# Designing a minibinder against FlbY

The binder covers a long, mostly helical surface of FlbY, a flagellar basal-body protein from Alphaproteobacteria. Hydrophobic patches on this surface are interspersed with polar and charged side chains, and the 77-residue binder lays three helices across it. All structures and outcomes here come from a structural model, so they are plausible predictions that no experiment has checked.

Target sequence: MNTLAANSPGERADALIRLTRRLTELLEKETALFNARRPLETEDFQHEKTRLATLYRREIGAVKEDPSRLAGISETVKQSLKDVTERFTEALHANGLAVDTLRILTEGVVRSVAEEAGRQRDTLNGYGPGVSPAKKPAGAPAVAVNRTA

Starting binder: MTEDEKNILFMIMLRQFSRAASGDITQEEADKIIDAVIEKYSPLLTEEDKERFRKLARDHFPSMQLYKDSKKYKKFN

Modelled complex:
């Protein structure tokens, strides 16, 4: 033995519960900011969230490879871990839905920019600004020829 | 830039990096889209702010990986 044995199953379970609860709180806060269209305010806690997410993945992976890491913990501790994990899973799901909503809000702007970039390349090849898009039949545009706005 | 404009740009960045993380586009493609949006709508954005926003958007992806792995976490049920 060569290090502090801070890896007893009970101590590890307690640490995992605290880690999972805090990560869940940060995810819930992040989701609220995404839904409020103020995602830049997540900067205040993004480093903490990233560290906790990385640590959580490592701890869960270690338990999966060696279940004895949590062997013999009390039923009270087991129930606490189940409760916090359920809240965490719900928070992850809500966060994913909030990110999907960003697609809906931003997709039109991104498409408009991509269509304009394609038109500019066509312009350099054929000097297209003097040609009205309404004159061209719909064919295979990089963007729809009736595009813009 | 107003705070609303910065948040809109950041939402676009988050979405493109999410697409890159899922494999829908490459990271290079995501960067090109973001640069085109900045050029058209936010030409005064400094390189410092661009890097700050990219880092913040990129740091969101550990949460996305947790979502993809979320089925594993139910083993405590």
């Amino acid at each position: 033995m060569n290090t502090l044995a801070a890896n007893s199953p009970g101590e590890r379970a307690d640490a995992l519960i605290r880690l999972t609860r805090r990560l869940t709180e940060l995810l819930e806060k992040e989701t609220a900011l995404f839904n409020a269209r103020r995602p830049l305010e997540t900067e205040d806690f993004q480093h903490e969230k990233t560290r906790l997410a990385t640590l959580y993945r490592r701890e869960i992976g270690a338990v999966k490879e060696d279940p004895s890491r949590l062997a013999g913990i009390s039923e009270t501790v087991k129930q606490s871990l189940k409760d916090v994990t359920e809240r965490f899973t719900e928070a992850l799901h809500a966060n994913g839905l909030a990110v999907d909503t960003l697609r809906i809000l931003t997709e039109g702007v991104v498409r408009s920019v991509a269509e304009e970039a394609g038109r500019q390349r066509d312009t350099l090849n054929g000097y297209g600004p003097g040609v009205s898009p309404a004159k061209k039949p719909a064919g295979a545009p990089a963007v729809a020829v009736n595009r813009t706005a | 830039m107003t705070e609303d404009e910065k948040n809109i740009l950041f939402m676009i960045m988050l979405r493109q990096f999410s697409r890159a993380a899922s494999g829908d586009i490459t990271q290079e493609e995501a960067d090109k889209i973001i640069d085109a949006v900045i050029e058209k709508y936010s030409p005064l954005l400094t390189e410092e702010d661009k890097e700050r926003f990219r880092k913040l958007a990129r740091d969101h992806f550990p949460s996305m990986q947790l979502y993809k792995d979320s089925k594993k976490y139910k083993k405590f049920n």

Each candidate adds mutations to the incumbent, the best design so far, and is compared with it. Mutations always refer to binder residues.

## Helix 3 and the tail

Problem: What happens with R15H in helix 1, plus L66T and Y67Q in helix 3?

Solution: Predicted affinity stays about level, and the starting design remains the incumbent. Histidine eases a like-charge pairing with target R103. However, threonine loses leucine's contacts with target A53, R57 and L92, and glutamine gives up the hydrogen bond to target H93. Gains and losses may cancel.

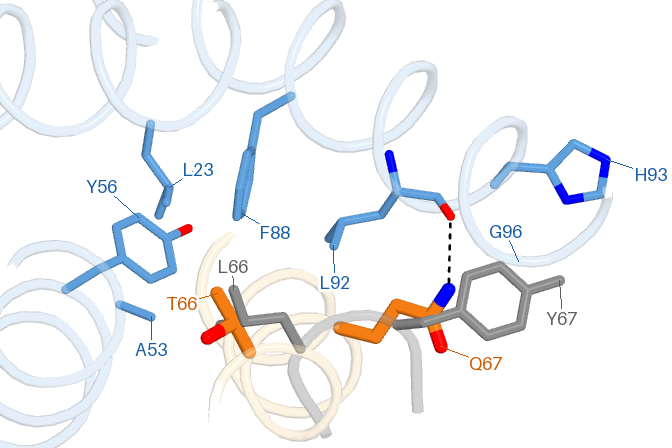
L66T and Y67Q near target Y56, F88, L92 and H93, with old side chains gray, new ones orange and target residues blue. Throughout, dashed lines are the polar contacts of just the one model drawn; the text goes by what most predictions agree on, which may be fewer bonds.

Problem: How does the binder fare with Y73W in helix 3 and N77L at the tail?

Solution: The modelled interaction gets stronger, and both mutations are kept. Tyrosine touched only target I60, whereas the larger tryptophan also reaches L16, V63, K64, L70 and T85. Asparagine had no steady partner, but leucine rests against target L81, K82 and T85. Either mutation could help by burying more nonpolar surface.

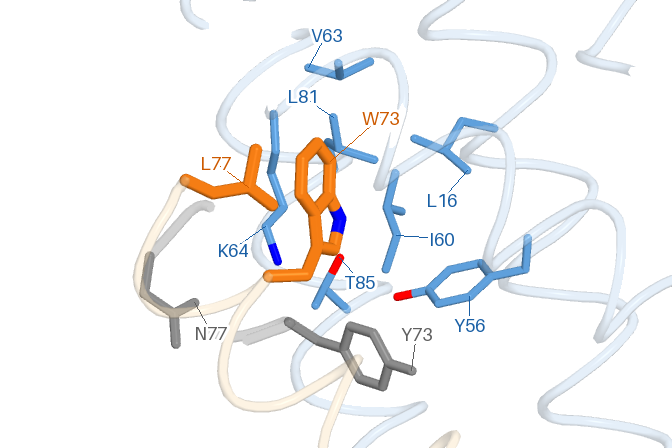
Y73W and N77L among target L16, I60, V63, L81 and T85.

## The target loop and the surrounding helices

Problem: What follows from N7I and R15D in helix 1, with H60V in helix 3?

Solution: Predicted affinity falls sharply, and the model cannot place this candidate reliably. The incumbent's contacts suggest why. Isoleucine cannot reproduce asparagine's side-chain hydrogen bond to the backbone of target L40, just past a loop, nor valine the histidine's bond to target E30. Aspartate would also face target D100 with a like charge, where arginine makes a salt bridge.

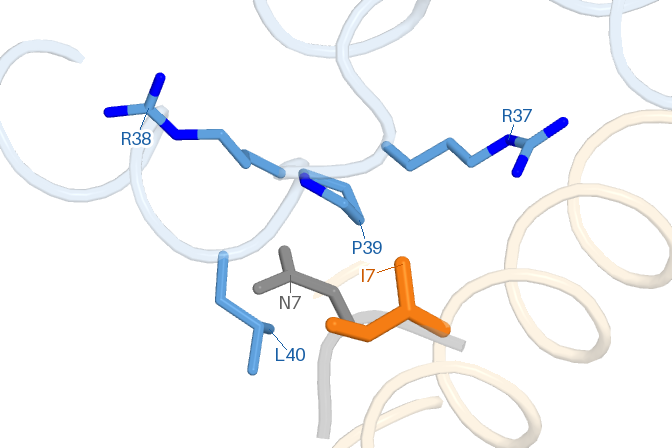
N7I beside target R37, R38, P39 and L40.

Problem: What is the effect of Y41F in helix 2, F53L in helix 3 and L77F at the tail?

Solution: The modelled interaction becomes much weaker. Binder residue 41 loses steady contact with target V109 and V113, although only a hydroxyl is removed. The tail loses target T85, and binder W73 loses target K64, while residue 53 still touches target L40. Conservative swaps can evidently disturb the fit, though no single one can be blamed.

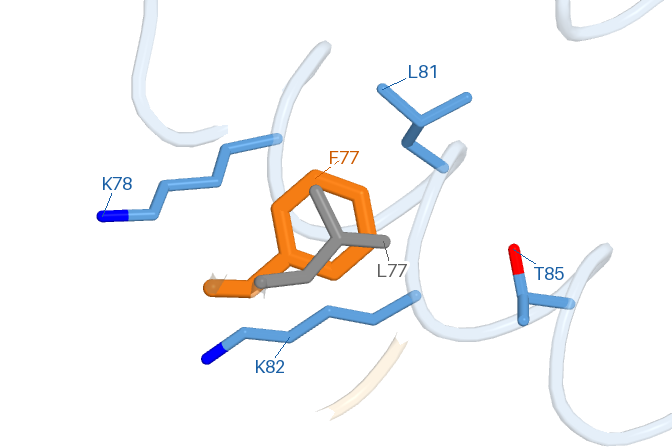
L77F alongside target K78, L81, K82 and T85.

Problem: Where do N7Q in helix 1 and D59N and Y67F in helix 3 take the design?

Solution: Predicted affinity rises, making this the incumbent. Glutamine preserves the hydrogen bond to the backbone of target L40. The new asparagine adds one to target Q46, plausibly because an amide can donate as well as accept. Phenylalanine stays against target T89, L92 and H93, so tyrosine's hydrogen bond to H93 appears dispensable.

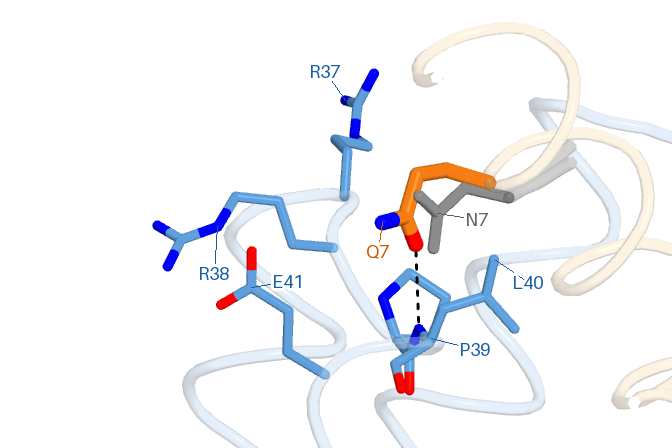
N7Q next to target R38, P39 and L40.

Problem: Suppose helix 1 receives F10N and R15M. What changes?

Solution: There is a large decrease in predicted affinity. Asparagine stays beside target P39 and L40 and adds a hydrogen bond to the latter's backbone, but offers less nonpolar surface than phenylalanine. Methionine touches target V99, L102 and R103 while forfeiting the salt bridge to D100. The losses seem to outweigh the new contacts.

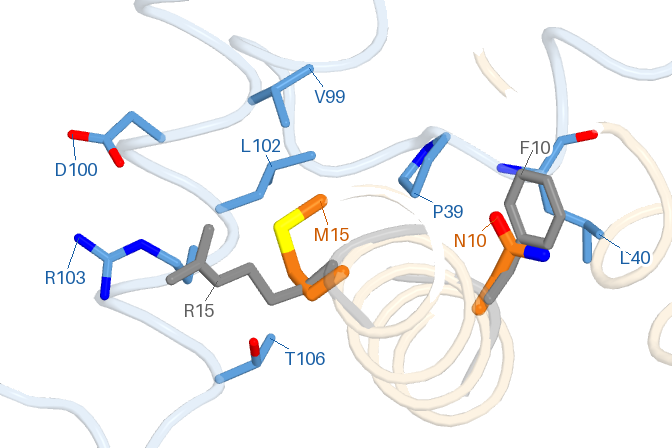
F10N and R15M with target P39, L40, V99, D100 and R103.

Problem: How do K6V, K40Y and F67W, one in each helix, affect the interface?

Solution: The modelled interaction gets far weaker. Valine settles against target L40, and tryptophan keeps phenylalanine's partners. Tyrosine touches target V113, E116 and P137 but cannot replace lysine's salt bridge to E116. Binder L56 also loses its contact with target L40 and its backbone hydrogen bond to Q46, so the cost may extend beyond the mutated sites.

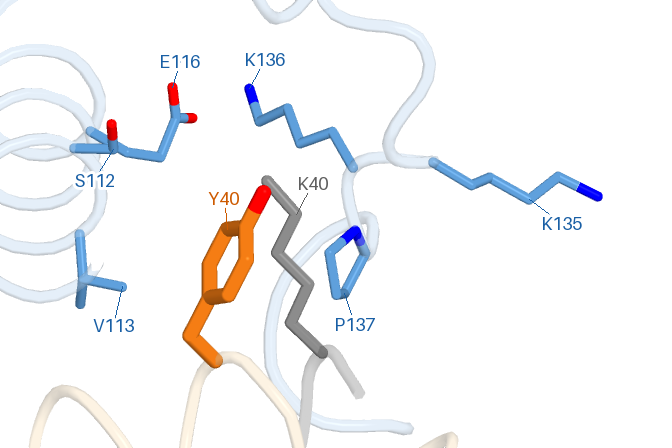
K40Y near target V113, E116 and P137.

## The middle of the interface

Problem: What comes of combining Q7D in helix 1 with H60F and F67Y in helix 3?

Solution: Predicted affinity decreases steeply. In the incumbent, binder H60 hydrogen-bonds to target E30 and N95 while touching F34 and V99. Phenylalanine has no ring nitrogens for those bonds and lies against target Q46 instead. Aspartate keeps the bond to the backbone of target L40 but loses R38, and tyrosine keeps the existing packing. The histidine is a plausible, unproven source of the difference.

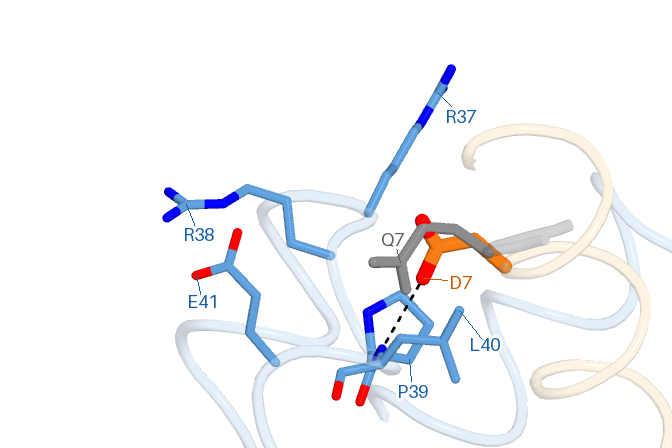
Q7D beside target R38, P39, L40 and E41.

Problem: How does a candidate with L14R, A36M and L66A, spread across the three helices, compare?

Solution: Its modelled interaction is much weaker, and the binder shifts. Arginine gains a salt bridge to target E30, but sits near the positive K49 and loses leucine's contacts with P39 and L102. Alanine retains only target L92 from the patch that leucine covered. Methionine finds no steady partner, at a position that previously just grazed target V113.

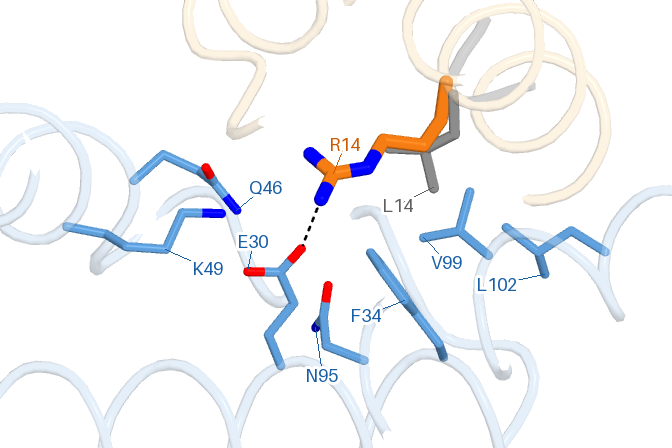
L14R near target E30, F34 and K49, with the old binder superimposed on the new pose.

Problem: What do Q7V in helix 1 and F53W and H60Y in helix 3 do together?

Solution: Predicted affinity falls a long way, and the binder again moves. Valine touches only target P39 and loses the hydrogen bond to L40. Tyrosine merely brushes the histidine's former partners, suggesting that a polar group on a larger ring is no substitute. Tryptophan, like phenylalanine before it, contacts target L40.

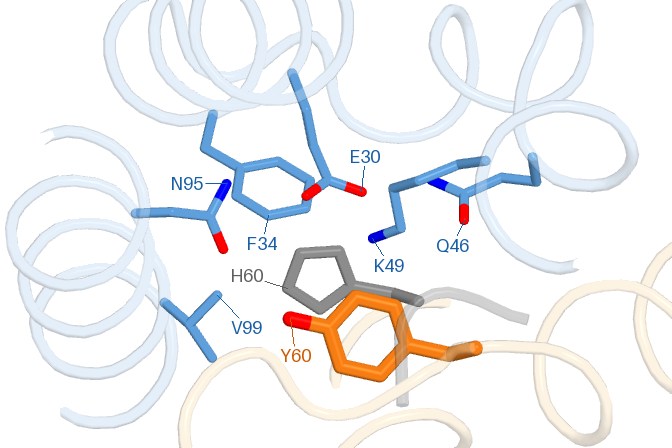
H60Y amid target E30, F34, N95 and V99.

## The patches facing helices 1 and 3

Problem: What results from I12D in helix 1, L66I in helix 3 and L77T at the tail?

Solution: Predicted affinity increases, and all three mutations pass into the incumbent. Aspartate touches target V110 in place of T106 and V109, threonine keeps only target L81, and isoleucine retains target A53, Y56, R57, F88 and L92. These local contacts do not explain the gain. A shift in the binder's position may contribute: binder E5 now meets target V109, and binder I8 meets target R37 and T106, although binder F10 and M11 lose some packing.

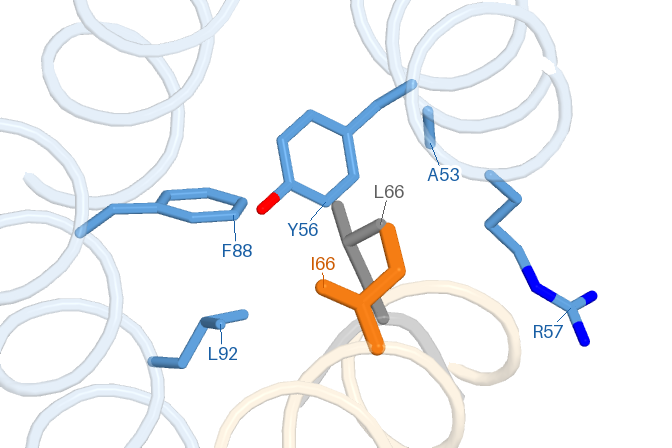
L66I against target A53, Y56, R57, F88 and L92.

Problem: How does helix 3 respond to H60R and I66E?

Solution: The modelled interaction weakens greatly, leaving no reliable placement from which to read new contacts. Arginine may be too long for the histidine's site by target N95 and V99. Glutamate would bring charge into a largely nonpolar patch, a cost that nearby target R57 may not offset.

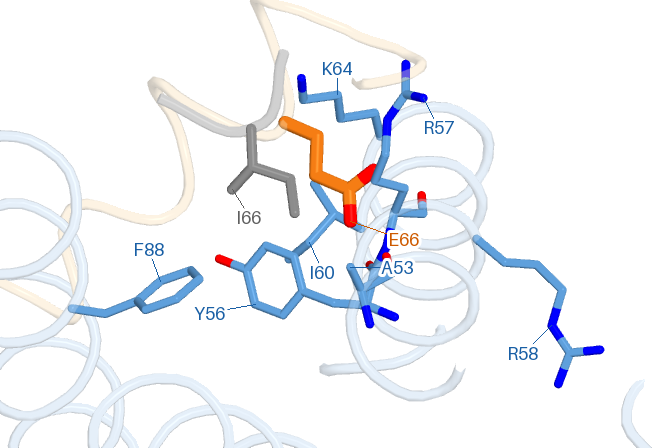
I66E near target Y56, R57 and F88, with the candidate superimposed on the earlier design's pose.

Problem: What about R15V in helix 1, with R52K and K55M in helix 3?

Solution: Predicted affinity drops sharply. Valine keeps target V99 and gains R103, but loses D100 and L102. Lysine at 52 still touches target L40 yet lacks arginine's salt bridge to E43, a reminder that equal charge does not guarantee equal reach. Residue 55 only skims target Q46 either way, making the other two mutations likelier causes.

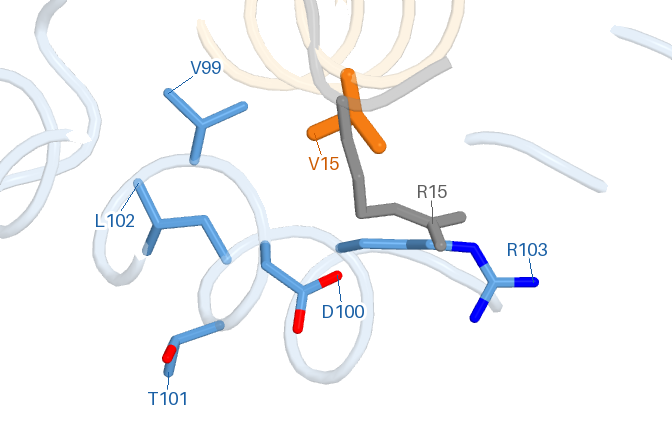
R15V beside target V99, D100, L102 and R103.

Problem: Which way do Q7M in helix 1 and I66V in helix 3 move the prediction?

Solution: The modelled interaction gets weaker. Methionine resembles glutamine in length but has no amide, and it loses both target R38 and the hydrogen bond to the L40 backbone. Valine keeps isoleucine's partners, though perhaps less snugly. Elsewhere, binder R52 and N59 lose polar links to the target.

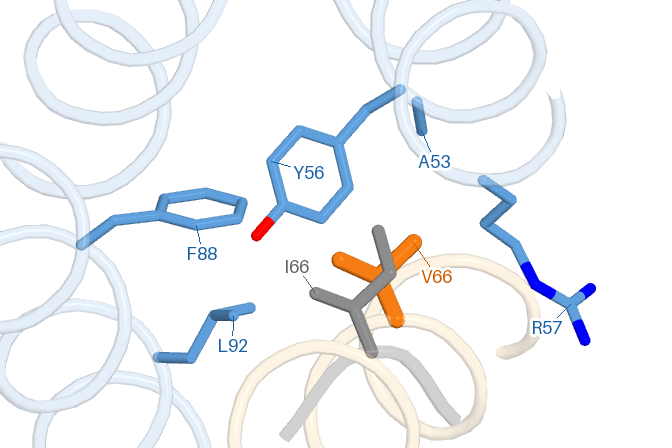
I66V facing target A53, Y56, R57, F88 and L92.

Problem: What is the outcome of D4E and R15Q in helix 1, plus P43A in helix 2?

Solution: Predicted affinity is essentially unchanged, so the incumbent stays. Glutamate forms a salt bridge with target R38, where the shorter aspartate had no steady contact. Glutamine remains against target V99 and D100 and hydrogen-bonds to their backbones. These gains may be offset as alanine loses proline's contact with target Q120 and other binder residues lose packing on target V109, V113 and E116.

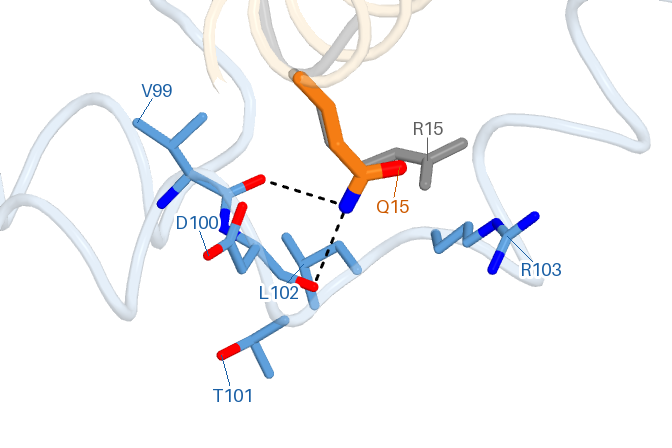
R15Q alongside target V99, D100 and R103.

Problem: How do I66L, D69E and W73Y, all in helix 3, work out?

Solution: The modelled interaction holds about steady, and these mutations are not kept. Leucine covers the same patch as isoleucine. Glutamate turns a glancing contact with target R57 into a salt bridge, while tyrosine keeps target I60 but loses L16, V63 and T85. The added charge pair may compensate for the smaller ring.

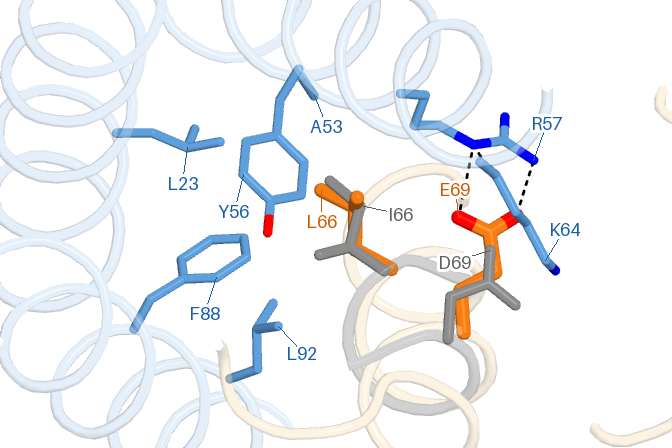
I66L and D69E near target Y56, R57, K64 and F88.

## The whole interface

The best design is the candidate that introduces I12D, L66I and L77T. Relative to the start, it carries N7Q, I12D, D59N, L66I, Y67F, Y73W and N77T, and its predicted affinity is far higher.

Final binder: MTEDEKQILFMDMLRQFSRAASGDITQEEADKIIDAVIEKYSPLLTEEDKERFRKLARNHFPSMQIFKDSKKWKKFT

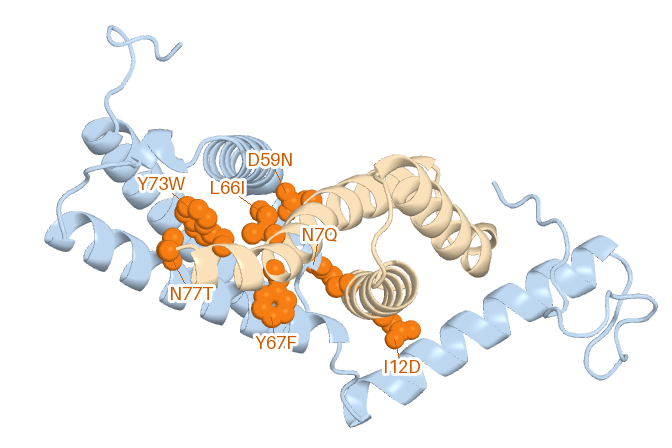
The final complex, with the target pale blue, the binder pale orange and side chains that differ from the start as orange spheres.

Because every candidate combines mutations, preferences at single positions are inferences. In helix 1, the predictions favor an amide at binder position 7 to bond with the backbone of target L40, and hydrophobic residues at 10 and 14. Position 15, near target D100, appears to accept arginine, glutamine or histidine, whereas candidates with aspartate, methionine or valine there fare much worse. In helix 2, the predictions favor retaining binder K40 and Y41.

In helix 3, they favor arginine at 52 opposite target E43, asparagine at 59 by target Q46, and histidine at 60. Isoleucine or leucine suits position 66 on the patch around target Y56 and F88, although threonine is tolerated in one combination. Phenylalanine suits 67 against target L92 and H93, and an aromatic ring suits 73 by target I60, with tryptophan reaching furthest. The tail does not seem to need a large side chain.

The predictions argue against nonpolar side chains at binder position 7, a positive charge at 14, and alanine or glutamate at 66. Above all, they favor leaving binder H60 alone, since every candidate that replaces it shows a large fall in predicted affinity.